# A minibinder on the helical surface of a Tnt 1-94 polyprotein segment

The surface this binder covers is mostly helical, a patch of hydrophobic side chains bordered by lysines, an arginine and a few other polar residues. It belongs to a segment of the retrovirus-related Pol polyprotein from transposon Tnt 1-94, found in flowering plants.

Target sequence: MEKLMSVVENPKGFIKLDRFDGTNFTRWRDKMIFLLSALNIYYVLDSALPAMHEPTVEDSDAVKEERKKREHDEPLCRGHILNTLADRLYEFYCNLKSPREIWTALQTAYLNEK

The binder has 72 residues and meets the target with its second and third helices and the loop between them.

Starting design: ESIIDRVAEALFKLFLKIKKKLGLENEEGYRLGLVIALLVLAIFGDDDDGDEAFEIVFKFWLRVLEDYRRNQ

Backbone model:
């Protein structure tokens, strides 16, 4: 039981995820999708995710909690993506602020394995 | 149907049985799927068979995600 809880709390340690060096993109991407899903942050990469509006005093508690979660998850997702890139790719992509921009750019560059 | 597909399907049927028996919904169902996926990787994901184990787990996980999304 304790090992099972440890696995759920630290999924990254149980996924053999090498840094992406420009090869085997589909394998890296699938492992990244699984890791981000296990961390419950894959949703921030959805291109259909609506932009958050400015906070108002009339926002419900549910809206406030959703905003707080997104403000935490977006930089976390970006960090996971960047920190699994080889150094030369990190330097190239670290200027993009949004995790969605980085994810889209990587897929555009590598999904068809040119 | 490949062996990988058959094992992923068997894992998904097991997931559904446990989820139904325990009355798990939404986030609890998601966590069950995650636990099953990570356990398979912990047992079978080492050495030469690691890529095959992950392919099974990822196919299974995609079905867990679809089930989760459909029940939102």
């Amino acid at each position: 039981m304790e090992k099972l809880m440890s696995v759920v709390e630290n999924p990254k340690g149980f996924i053999k995820l090498d840094r992406f060096d420009g090869t085997n993109f589909t394998r890296w991407r699938d492992k990244m999708i699984f890791l981000l899903s296990a961390l419950n942050i894959y949703y921030v990469l959805d291109s259909a995710l609506p932009a958050m509006h400015e906070p108002t005093v009339e926002d419900s508690d549910a809206v406030k909690e959703e905003r707080k979660k997104r403000e935490h998850d977006e930089p976390l997702c970006r960090g996971h993506i960047l920190n699994t890139l080889a150094d030369r790719l990190y330097e190239f992509y670290c200027n993009l602020k949004s995790p969605r921009e980085i994810w889209t750019a990587l897929q555009t560059a590598y999904l068809n394995e040119k | 149907e490949s062996i990988i597909d058959r094992v992923a399907e068997a894992l998904f049927k097991l997931f559904l049985k446990i989820k139904k028996k325990l009355g798990l919904e939404n986030e609890e169902g998601y966590r069950l799927g995650l636990v099953i996926a990570l356990l398979v990787l912990a047992i079978f994901g080492d050495d030469d068979d690691g890529d095959e184990a992950f392919e099974i787990v990822f196919k299974f996980w995609l079905r867990v995600l679809e089930d989760y999304r459909r029940n939102q």

Nothing here rests on measurement, as every structure and outcome is predicted. Each round makes its substitutions in the best design so far.

## The polar borders

Is E55D, in the binder's third helix, an upgrade? Yes, it is a predicted upgrade. Glu55 has no lasting contact with the target, whereas Asp55 forms a salt bridge with target Arg27. The charge is the same, so the shorter side chain probably positions it better. Binder Asp51 also gains a salt bridge with target Lys31, and the backbone of binder Ala42 gains a hydrogen bond to target Lys3. E55D is carried forward.

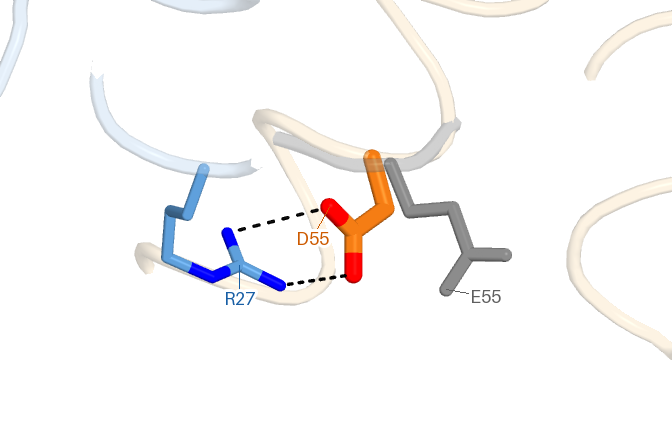
E55D in close-up, with the old side chain in gray, the new one in orange and target Arg27 in blue. Here and below, any dashes link polar atoms that lie close in one sampled model; the text goes by what most predictions agree on, which may be fewer bonds.

Does Y30N, in the second helix, reduce binding to the target? Yes, predicted binding drops sharply. Binder Tyr30 only grazes target Ser37 and Asn40, yet the asparagine variant cannot be placed reliably on the target. Such light contacts hardly explain the loss. A small polar residue with a weak preference for helices may support the binder's fold less well. Tyr30 stays.

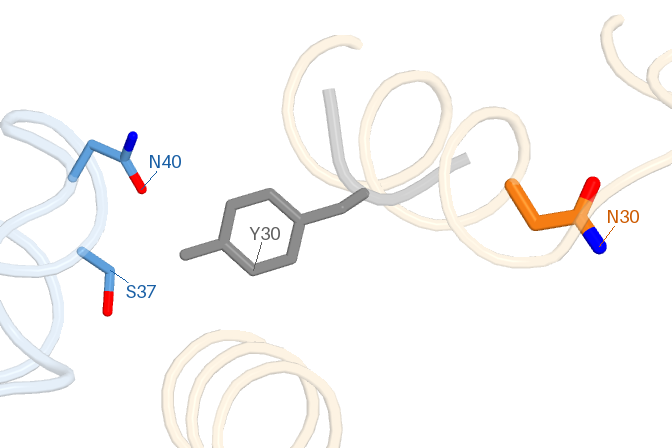
Y30N overlaid on the earlier design's pose, with target Ser37 and Asn40.

Does D51W, in the loop, make the binder less effective? Yes, it is predicted to be far less effective. Binder Asp51 rests against target Arg27 and forms salt bridges with both Arg27 and Lys31. With tryptophan, no convincing binding arrangement emerges. A bulky neutral ring cannot replace those charge pairs, which likely explains the result, and Asp51 remains.

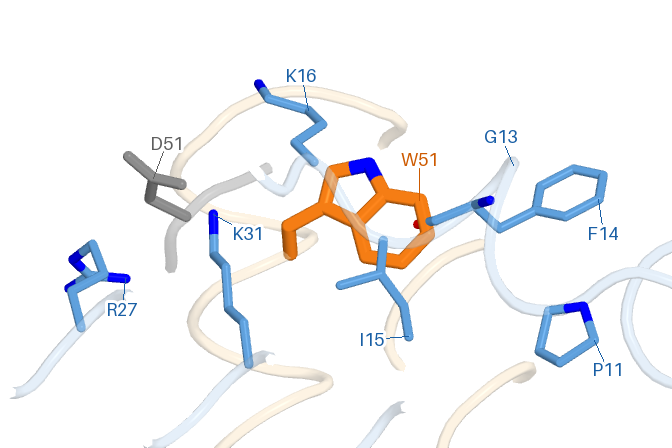
D51W overlaid on the earlier design's pose, with target residues including Phe14, Lys16, Arg27 and Lys31.

## The hydrophobic center and its edge

Is the L34M variant, altered in the second helix, an improvement over the best design so far? Yes, it is a computed improvement. Binder Leu34 lies against target Phe34 and Ala38, and methionine keeps both contacts while also reaching target Ser37. Its longer, flexible side chain seems to follow this surface more closely. L34M joins E55D.

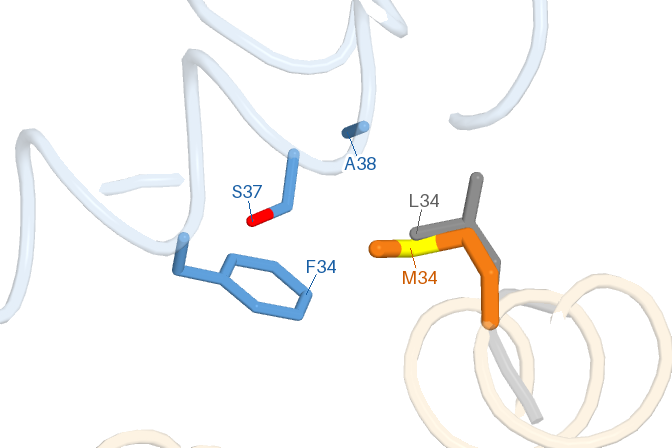
L34M with target Phe34, Ser37 and Ala38.

Where does the third-helix pair F58L and R69P belong: stronger binder, weaker binder or no change? Weaker binder, by prediction. Binder Phe58 contacts target Asp30, Ile33 and Phe34, and leucine trades Ile33 for Lys31. Binder Arg69 brushes target Tyr42, a touch that proline loses.

The neighbors shift too. Binder Asp51 loses its bridge to target Lys31, and binder Phe54 exchanges target Asp30 for Lys16, while binder Ala42 and Leu62 pick up target Val7 and Asp30, respectively. Losing the aromatic ring or putting proline in a helix could each be responsible, and neither substitution is kept.

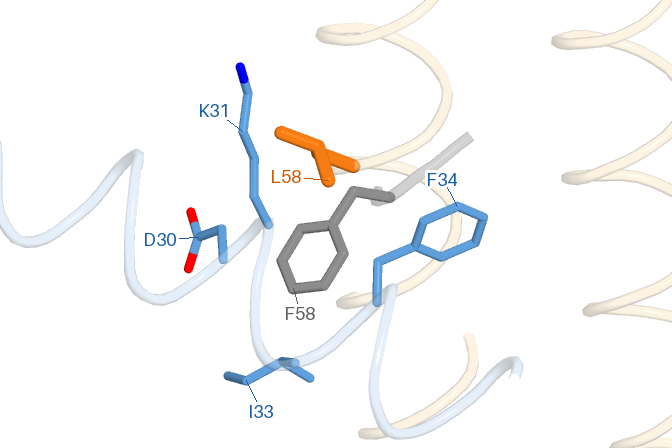
F58L with target Asp30, Lys31, Ile33 and Phe34.

Is Y30M an upgrade? No, the prediction is more of a sidegrade. Methionine gives up tyrosine's faint contacts with target Ser37 and Asn40 at no apparent cost. Set beside Y30N, this suggests that binder position 30 needs a sizable, largely nonpolar side chain more than it needs those contacts. The design keeps tyrosine.

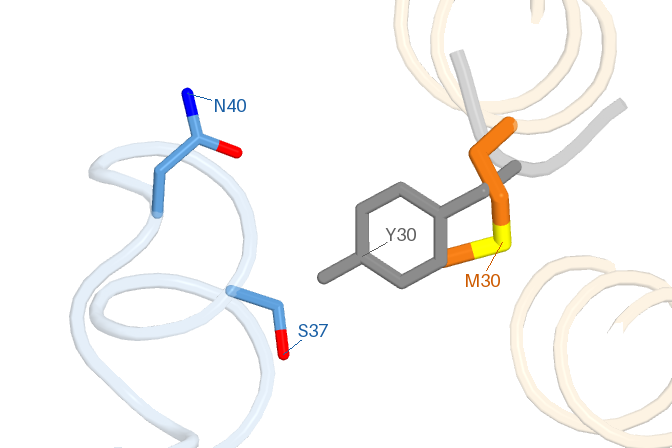
Y30M with target Ser37 and Asn40.

Does R31D, next along the second helix, reduce binding? Yes, it greatly reduces modelled binding. Binder Arg31 hydrogen-bonds to target Asn40, and the aspartate variant finds no dependable position on the target. Aspartate is much shorter and oppositely charged, so lost reach, altered electrostatics or both may be to blame. Arg31 is retained.

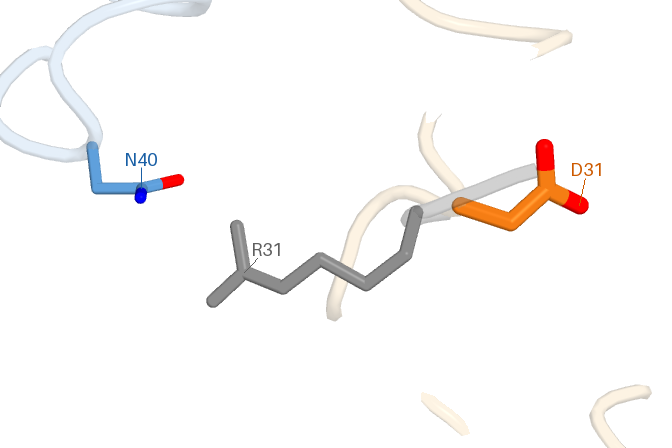
R31D overlaid on the earlier design's pose, with target Asn40.

## The acidic loop and the periphery

Do D46E in the loop and L65E in the third helix make the binder less effective? No, together they are predicted to make it more effective. Glu46 preserves the salt bridge that Asp46 makes with target Lys3. Glu65 lightly touches target Tyr42, where leucine has no consistent contact, and binder Ala42 now settles against target Val7.

A longer link to Lys3 or a more polar edge could help, but the credit cannot be assigned to either substitution. Both are carried forward.

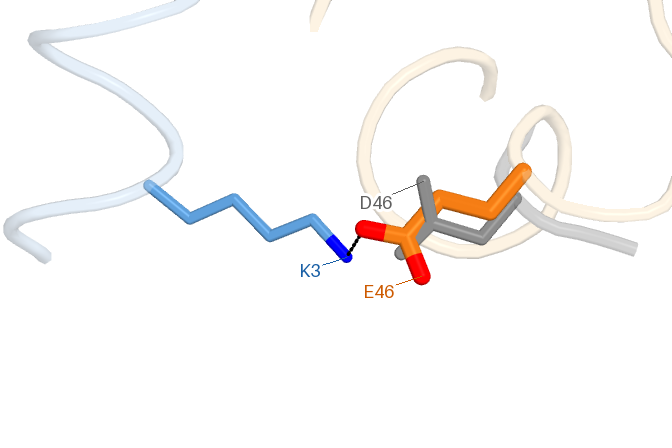
D46E with target Lys3.

Is the loop variant D47V an improvement over the best design so far? No, its predicted binding is on par. Neither side chain engages the target steadily. Binder Val35 gains contact with target Leu4, and the backbone of binder Asp48 hydrogen-bonds to target Lys16, but these additions bring no clear benefit. Asp47 stays.

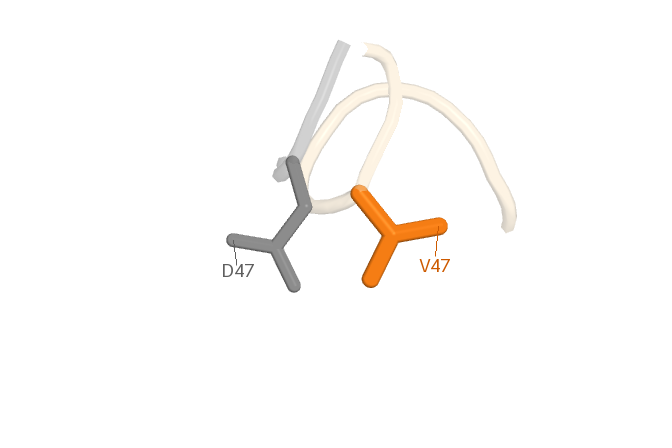
D47V, with no target residue near enough to draw.

Which bin fits G50D, also in the loop: stronger, weaker or unchanged? Expected binding is unchanged. Neither glycine nor aspartate holds a target contact here, although binder Asp51 next door does. Extra negative charge apparently offers little without a partner in reach, and the substitution is dropped.

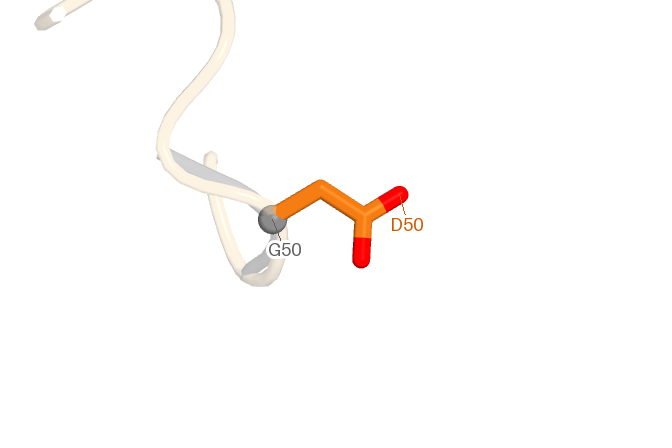
G50D, with no target residue within drawing range.

## The first helix and the hydrophobic flanks

Is K13E, in the first helix, an upgrade? No, it comes out as a computed sidegrade. Binder position 13 has no regular partner on the target with either charge, which probably explains why the reversal is tolerated. Lys13 remains.

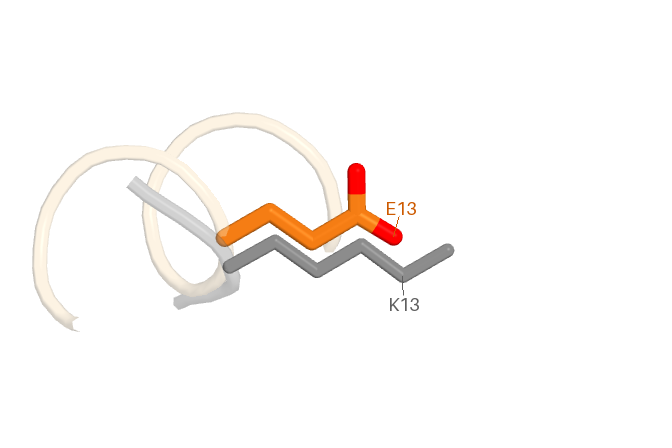
K13E, with no target residue close enough to show.

Does V35I, in the second helix, reduce binding? No, predicted binding holds. Valine and isoleucine both just skim target Leu4, so the extra carbon appears to add no useful packing. The binder keeps Val35.

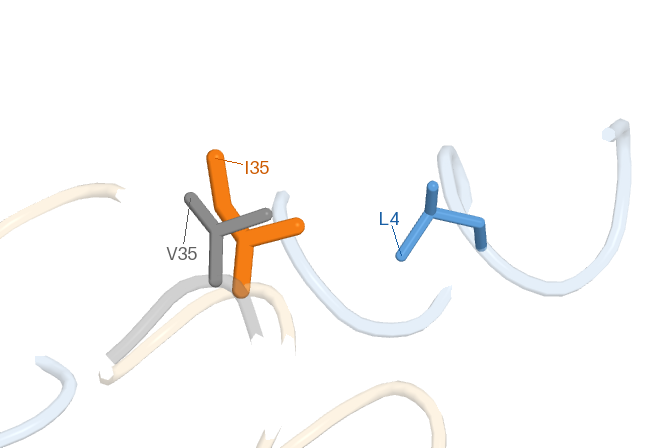
V35I with target Leu4.

Do I4V and L16K, both in the first helix, make the binder less effective? No, it is modelled as equally effective. One substitution trims a hydrophobic side chain and the other introduces a charge, but neither position maintains contact with the target before or after. Neither is adopted.

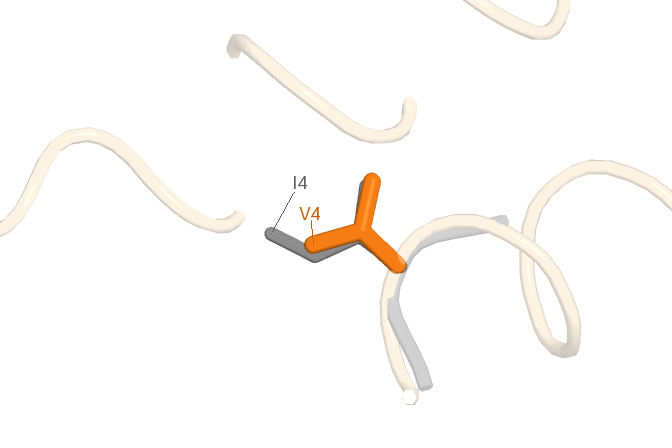
I4V, with no target residue near enough to appear.

Is the variant with V40A in the second helix and V57A in the third an improvement? No, it is predicted to be on par. Binder position 40 makes no stable target contact either way. Binder Val57 presses against target Phe34, which alanine scarcely reaches, while binder Leu41 gains contact with target Ile15. The changes may offset each other or simply be minor. Both valines stay.

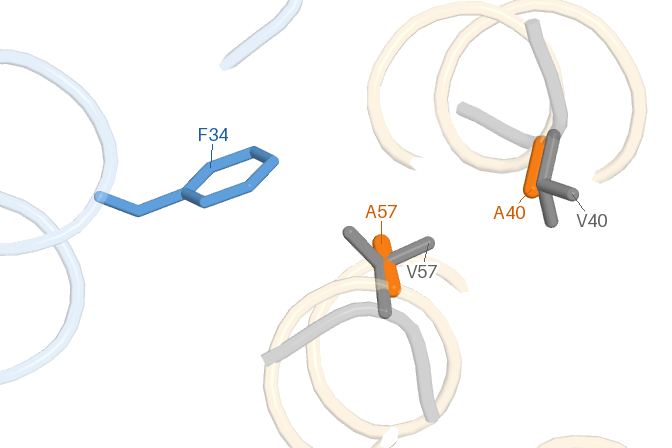
V57A and V40A with target Phe34.

## From the loop to the center

Does the loop substitution E46H give a stronger binder, a weaker binder or no change? No change is predicted. Glutamate's salt bridge with target Lys3 gives way to a glancing contact between histidine and target Phe14. That bridge therefore looks dispensable, at least with histidine in its place. Glu46 is retained.

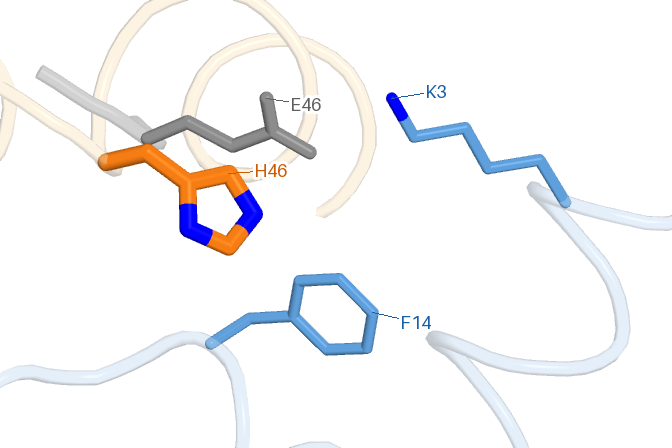
E46H with target Lys3 and Phe14.

Is A37W, in the second helix, an upgrade? No, it is a large predicted downgrade. Binder Ala37 sits directly against target Phe34, and the tryptophan variant yields no trustworthy complex. A space that suits a methyl group probably cannot take a double ring without pushing the proteins apart. Ala37 stays.

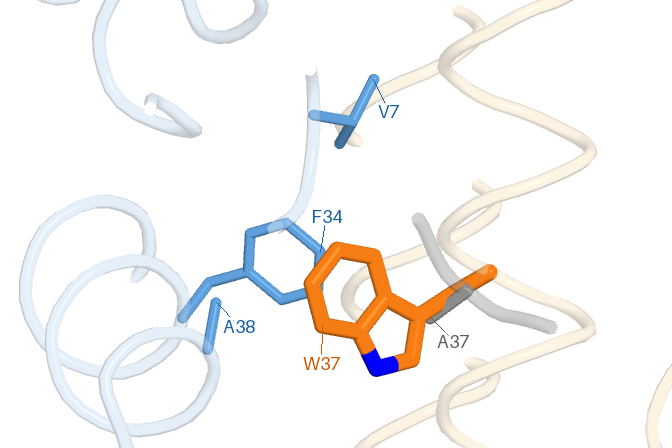
A37W with target Val7, Phe34 and Ala38.

## What this surface wants

The best design overall combines L34M, D46E, E55D and L65E, and it is predicted to bind far better than the starting design.

Final sequence: ESIIDRVAEALFKLFLKIKKKLGLENEEGYRLGMVIALLVLAIFGEDDDGDEAFDIVFKFWLRVEEDYRRNQ

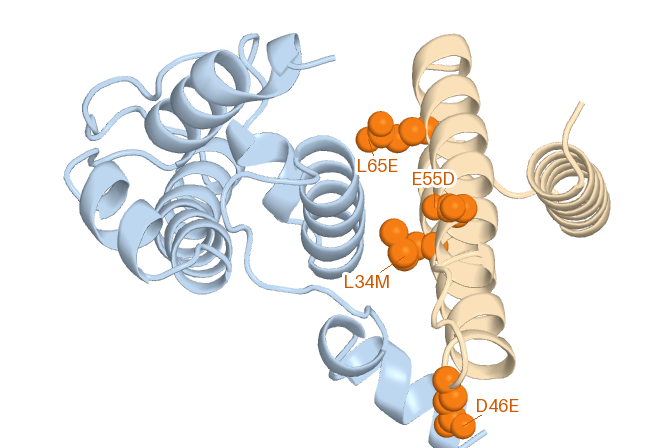
The whole final complex, with the target in pale blue, the binder in pale orange and the side chains that differ from the start as orange spheres.

The predictions favor a hydrophobic cradle around target Phe34, built from binder Met34, Ala37, Leu38 and Leu41 in the second helix and Phe54, Val57, Phe58 and Trp61 in the third. Within it, they prefer flexible methionine to leucine at position 34, and tiny alanine to tryptophan at 37.

Around that center, they favor aspartates at binder positions 51 and 55, facing the positive patch of target Arg27 and Lys31, and a long hydrogen-bond donor, binder Arg31, reaching target Asn40. Binder position 30 accepts tyrosine or methionine. Glutamates at binder positions 46 and 65 are favored as a pair, although histidine serves about as well at 46.

The substitutions tried in the first helix and at loop positions 47 and 50 make little predicted difference. The binder changes that the predictions argue against are a bulky ring at 37 or 51, a small polar residue at 30, a short acid at 31, and leucine at 58 combined with proline at 69.